Interviewer: The site is a long, helical stretch of greasy side chains, interspersed with charged ones, mostly glutamates. A binder has to cover the grease while accommodating the charges. The target is the small subunit of bacterial exodeoxyribonuclease 7, and the starting design is a 65-residue minibinder.

Target: MGETEAPARRFEEALAELEGIVQRLEKGELALEESLAAFERGIALVRQLSQRLAEVEQRVELLLKSDAGKLLLRPLPEGAG

Starting binder: GDPKDAAKLFLIMGIPHVAKIIPRLLIELKKAAAERNDPRTKQLAEILEKERQKMPRPMRRILKI

The predicted pose of the binder on its target:
């Protein structure tokens, strides 16, 4: 099953791209149009990263729910975590 | 803990990384908006600020353990 790319790899690639964009902006060497494109791309990457985290988060919730025939009892105030 | 929740550990590490980069990008947007008086840059700064405020809420639900 090598057809599916790992979510962590895409996350790391997007994070590295965003870091590079921010570093280029911080250096201040970009022309106006290049800076605007970099800002737009950077925000798109933030949204992609946030969406990826939300997707993994929802998957964790579903896994907890499938285990959670027992978790529907709800965590106790201090003892369950 | 629960070692079955490797995905929760990924979120715990990943969310702070994104949260740390956002202020850096926002600083550069605000500097550019001030220097260039550019409406698009100002609009982008508002969008990013809203995205920044969203980050703690998903994290709260997962990190309540």
């Amino acid at each position: 099953m090598g057809e599916t790319e790992a979510p962590a790899r895409r996350f790391e690639e997007a994070l590295a791209e965003l870091e590079g964009i921010v570093q280029r902006l911080e250096k201040g060497e970009l022309a106006l149009e290049e800076s605007l494109a970099a800002f737009e791309r950077g925000i798109a990457l933030v949204r992609q990263l946030s969406q990826r985290l939300a997707e993994v988060e929802q998957r964790v919730e579903l896994l907890l729910k499938s285990d959670a025939g027992k978790l529907l009892l709800r965590p106790l105030p201090e003892g369950a975590g | 803990g629960d070692p079955k929740d490797a995905a929760k550990l990924f979120l715990i590490m990943g969310i702070p990384h994104v949260a740390k980069i956002i202020p850096r990008l926002l600083i550069e947007l605000k500097k550019a908006a001030a220097e260039r008086n550019d409406p698009r840059t100002k609009q982008l700064a508002e969008i990013l600020e809203k995205e920044r405020q969203k980050m703690p809420r998903p994290m709260r639900r997962i990190l309540k353990i």

Designer: Every structure and binding outcome here is a computed prediction, not a measurement. Each trial mutates the best binder so far, the parent sequence, and is compared with it.

Interviewer: R61, in the binder's second helix, only grazes target E57. Will R61T let the binder engage the target more strongly?

Designer: No, about as strongly, the prediction says. Threonine packs against E57 and hydrogen-bonds to it, but binder I62 loses its contact there, which may cancel the gain. The parent sequence stays.

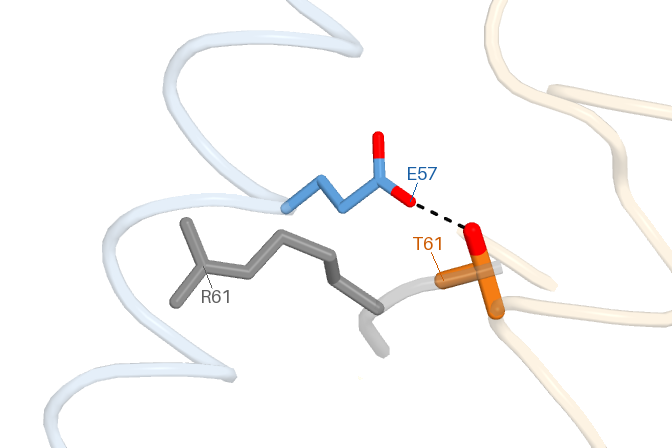
R61T beside target E57, with the old side chain gray, the new one orange and target residues blue, as in every close-up. Each close-up shows one of several predicted models, with close polar atoms joined by dashes; the description keeps to bonds found in a majority of the models.

Interviewer: E28, in the first helix, lies against target L25, E26 and F39, close to the like charge of E26. Does the binder bind better with E28R?

Designer: No, it is predicted to bind worse. Arginine touches only E26. Losing the packing on L25 and F39 probably costs more than reversing the charge returns.

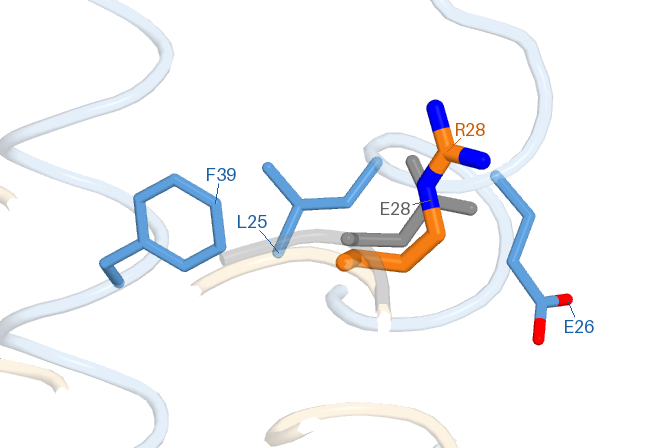
E28R with target L25, E26 and F39.

Interviewer: Binder R36 touches target L32 and hydrogen-bonds to S35, while binder L48, in the second helix, rests on target I43 and V46. What is your best estimate for R36Q with L48I?

Designer: They weaken binding, by this estimate. Glutamine keeps L32 but drops the hydrogen bond. Isoleucine keeps both partners, and binder I47 now reaches target I43. The lost bond or the altered branching could be responsible, but the pair doesn't separate them.

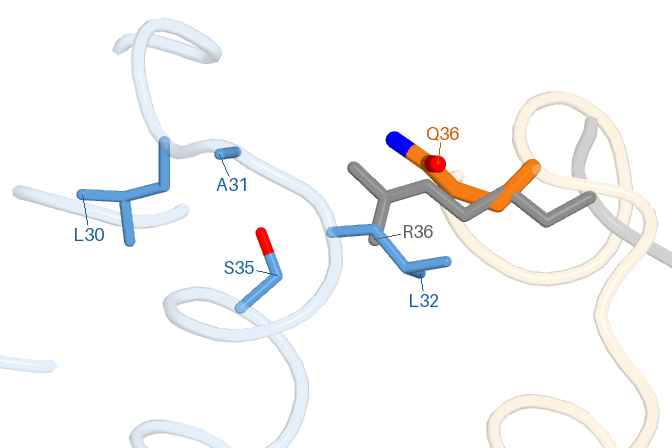
R36Q near target L32 and S35.

Interviewer: Take E28 again, on target L25, E26 and F39, and L48, on target I43 and V46. Will E28Q with L48I give stronger engagement?

Designer: No, weaker, as modelled. Glutamine hydrogen-bonds to E26 and touches target V22, but leaves L25 and F39, and isoleucine keeps only I43. The binder shifts, gaining some contacts mid-helix while its F10 loses target F11 and its L11 loses target L53 and V56. L48I appears in both weaker pairs, which makes it a suspect without proving anything.

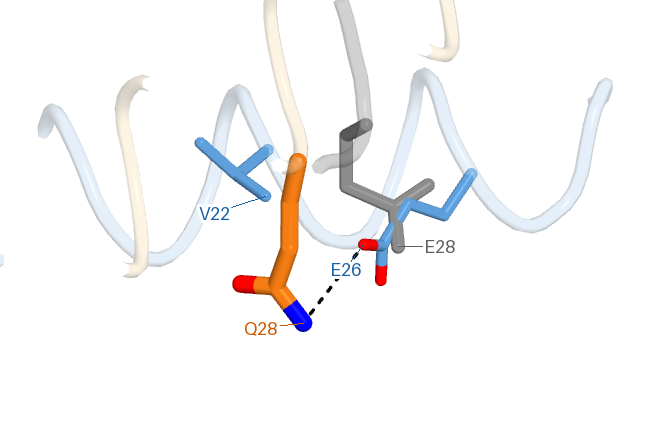
E28Q with target V22 and E26.

Interviewer: H17, in the first helix, sits on target L15. Is binding better with H17F?

Designer: No, it is expected to be about the same. Phenylalanine meets the same leucine, and binder P56 picks up target E57. Either ring seems adequate here, so histidine stays.

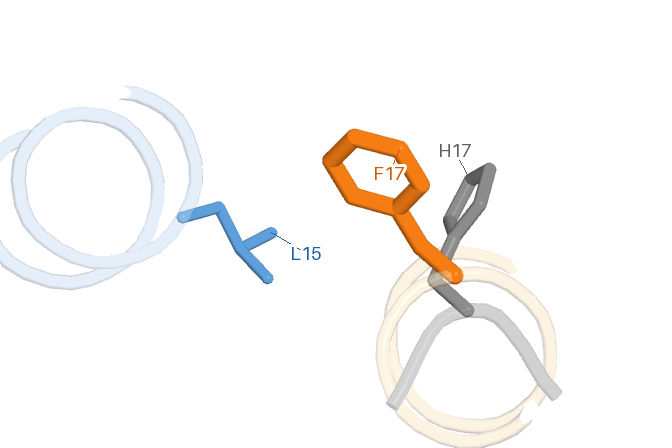
H17F against target L15.

Interviewer: Binder L29 leans on target F39, and R36 has its contacts with target L32 and S35. Would you estimate that L29A with R36K strengthens, weakens or preserves binding?

Designer: Preserves it, by this estimate. Alanine still reaches F39, and lysine keeps L32 without the S35 bond, so that bond looks dispensable. New contacts from binder L44, I47 and I65 may compensate. Neither mutation is kept.

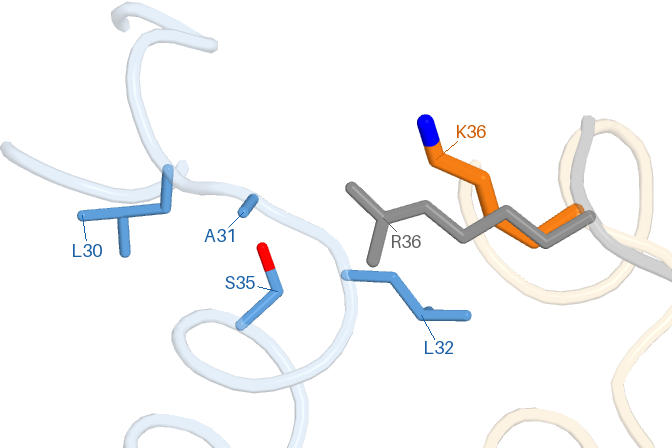
R36K near target L32 and S35.

Interviewer: R24, in the first helix, forms salt bridges with target E19 and E26 and lies across V22. Will R24F make the binder engage more strongly?

Designer: No, far less strongly in the prediction, which finds no reliable placement for the binder. The likely reason is that a nonpolar ring cannot pair with either glutamate.

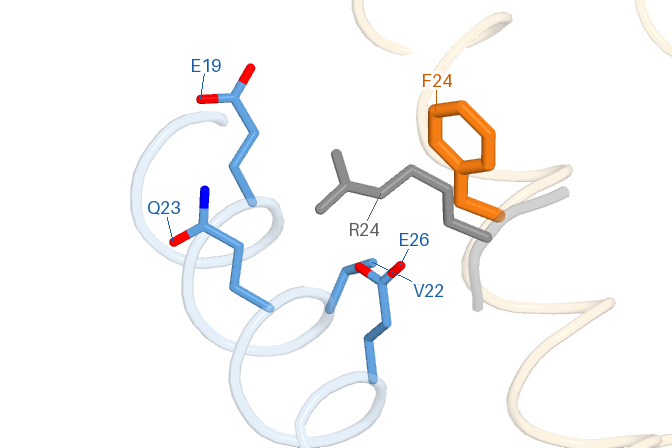
R24F with target E19, V22 and E26.

Interviewer: Binder L25 nestles against target V22, F39 and G42. Binder E51, in the second helix, touches target V46 and R47. Is binding better with L25W and E51Y?

Designer: No, it is computed to be far worse, and the binder's position becomes uncertain. Tryptophan may be too bulky for the space beside G42, but tyrosine also removes a negative charge near R47, so either could contribute.

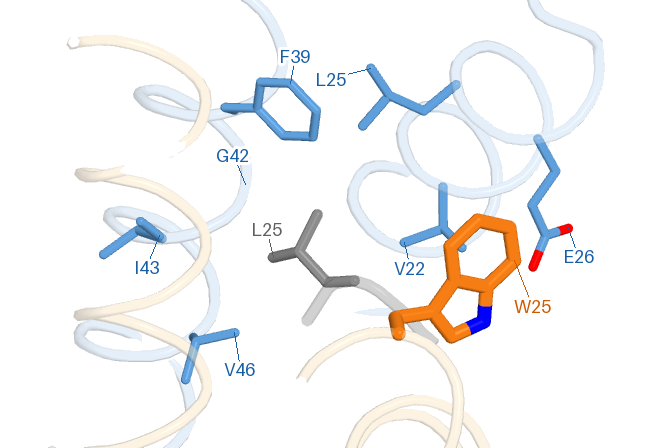
L25W among target V22, F39 and G42.

Interviewer: Binder E28 and L29 both touch target F39, with E28 also on target L25 and E26. What is your estimate for E28R with L29N?

Designer: They weaken binding greatly, by this estimate, leaving no dependable model of the complex. E28R alone is already unfavorable. The larger drop suggests that polar asparagine adds a penalty beside the aromatic ring.

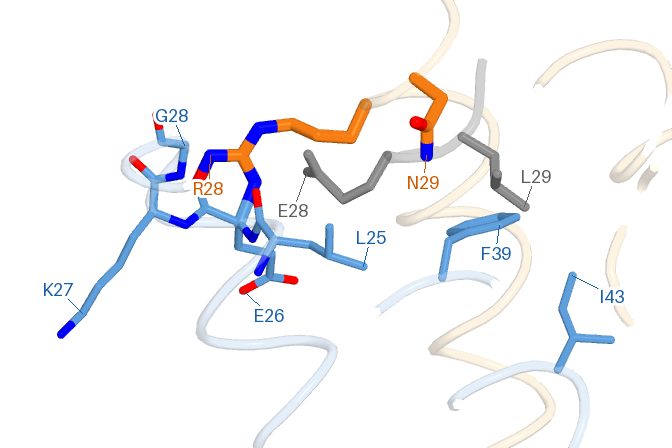
E28R and L29N with target L25, E26, F39 and I43.

Interviewer: A7, early in the first helix, hardly reaches target V56 and V60. E28 has its usual neighbors, target L25, E26 and F39. Will A7M with E28Q let the binder engage more strongly?

Designer: Yes, more strongly, according to the prediction. Methionine extends onto target V56, R59 and V60, while glutamine keeps all three of glutamate's contacts without the like charge. Better coverage and less repulsion are both plausible, and neither mutation is tested alone. Both enter the parent sequence.

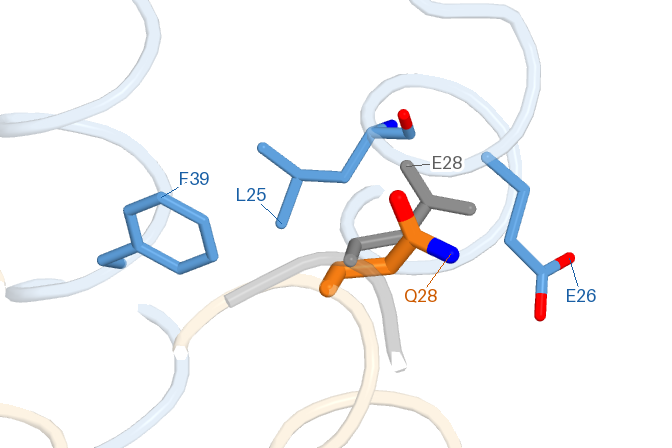
E28Q with target L25, E26 and F39.

Interviewer: K4, near the binder's N terminus, lies on target L63 and L64 and forms a salt bridge with D67. Is binding better with K4A?

Designer: No, predicted binding is about the same. Alanine merely brushes L63, so the lysine's contacts apparently add little, perhaps because they lie at the edge of the interface. Lysine stays.

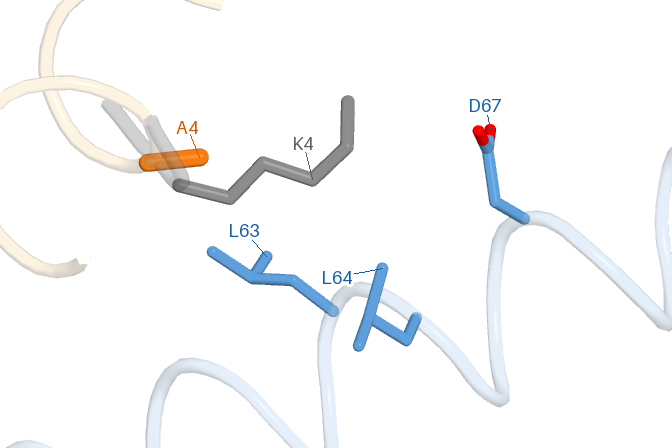
K4A near target L63, L64 and D67.

Interviewer: I22, in the first helix, rests on target V46, and D38, in the binder's loop, scarcely meets target L36. How do you estimate I22F with D38G?

Designer: They weaken binding sharply, by this estimate, and no trustworthy arrangement emerges. The ring could crowd V46, or glycine could loosen the turn between the helices. This trial cannot tell which.

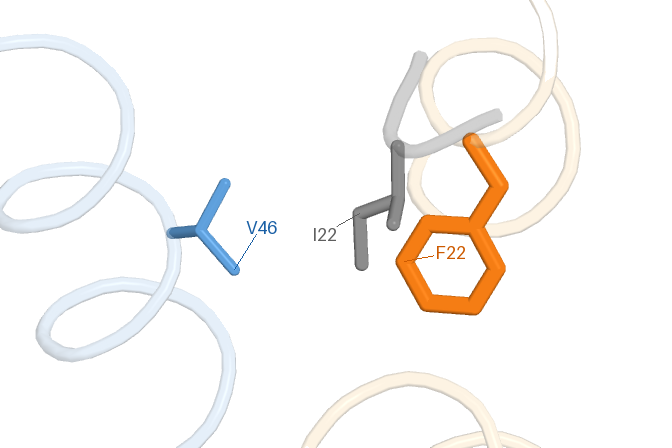
I22F beside target V46.

Interviewer: P58, in the second helix, has no consistent contact with the target. Will P58L let the binder engage more strongly?

Designer: Yes, more strongly, as modelled. Leucine settles onto target L53, A54 and E57, probably helping by covering more nonpolar surface, and it may suit the helix better than proline. Elsewhere, binder I21 gains target E19 and V22, binder R40 trades target L36 for a salt bridge with E40, and binder F10 loses target R52. P58L joins the parent sequence.

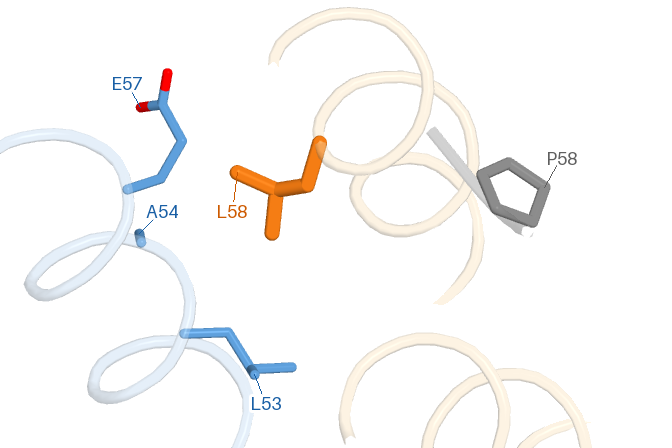
P58L with target L53, A54 and E57.

Interviewer: So binder I21 now touches target L18, E19 and V22. Is binding better with I21L?

Designer: No, about the same is the prediction. Leucine exchanges V22 for target L15, and binder R24 loses its salt bridge to E19. Either isomer seems to cover this patch, and that one bridge appears expendable. Isoleucine stays.

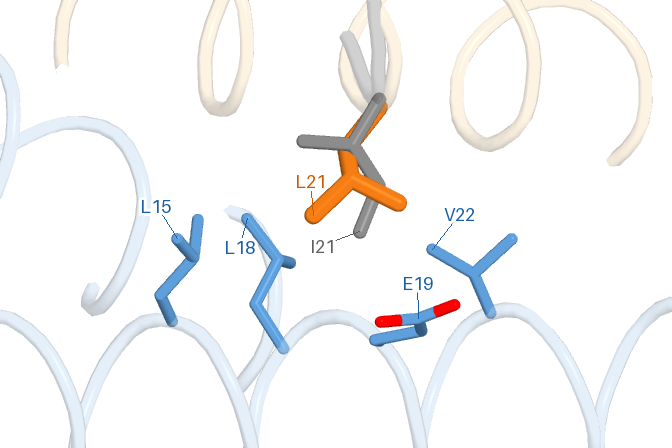
I21L with target L15, L18, E19 and V22.

Interviewer: In this parent sequence, L29 touches target F39 and I43. Would you estimate that L29K strengthens, weakens or preserves binding?

Designer: Weakens it greatly, by this estimate, and the binder cannot be placed with any certainty. Burying a charge against those two nonpolar residues is the likely cost, which agrees with the asparagine result.

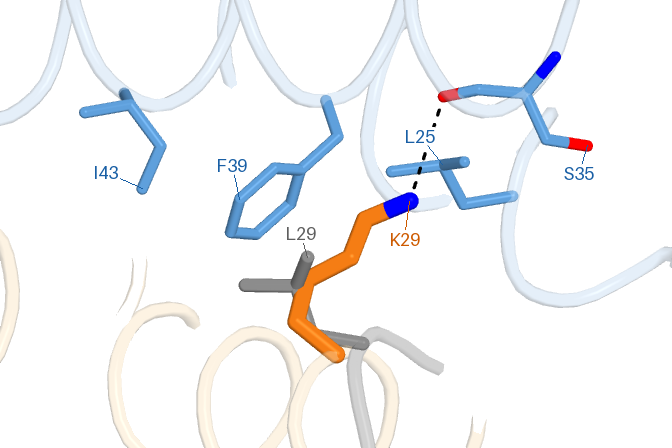
L29K near target F39 and I43.

Interviewer: With L29 still on target F39 and I43, and R61 now resting on target E57, will L29V with R61K give stronger engagement?

Designer: No, about equal, as computed. Valine keeps only F39, and lysine keeps E57. Binder L25 and Q28 lose their contacts with F39, so that packing has some latitude. Like alanine, valine is nonpolar, which probably matters more at 29 than size. Neither mutation is kept.

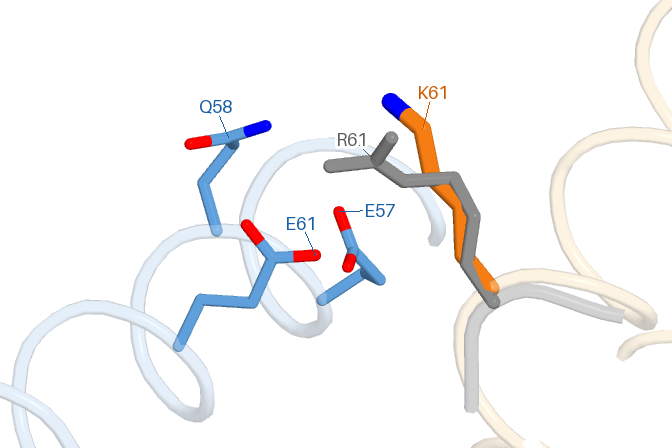
R61K near target E57.

Interviewer: Which design comes out best overall?

Designer: The one carrying A7M, E28Q and P58L. It is predicted to bind far better than the starting design, and its interface is modelled with confidence.

Final binder: GDPKDAMKLFLIMGIPHVAKIIPRLLIQLKKAAAERNDPRTKQLAEILEKERQKMPRLMRRILKI

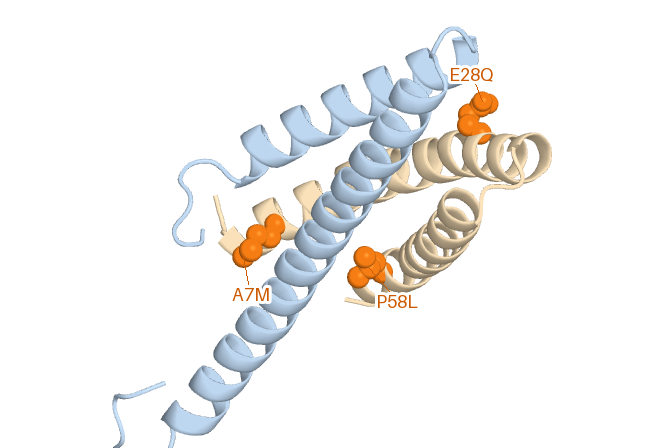
The final complex, with the target pale blue, the binder pale orange and the side chains that differ from the start as orange spheres.

Interviewer: What does this target want from a binder?

Designer: The predictions favor a long nonpolar face. Binder M7, F10, L11, I15, V18 and L58 cover the region around target L53 and V56, with leucine at 58 the clearest single gain. Binder I21, I22, L25, L29, L44 and L48 continue the face across target V22, F39, I43 and V46.

Among the polar positions, they favor arginine at 24, facing the target's glutamates, and neutral glutamine at 28, though its benefit appears only alongside methionine at 7. Position 29 can be small but should be nonpolar. Positions 4, 17, 21, 36 and 61 accept at least some substitution with little predicted change.

They argue against phenylalanine at 24, arginine at 28, and charged or polar side chains at 29. Large aromatics at 22, 25 and 51, glycine at 38 and isoleucine at 48 also call for caution, although that evidence comes only from paired mutations.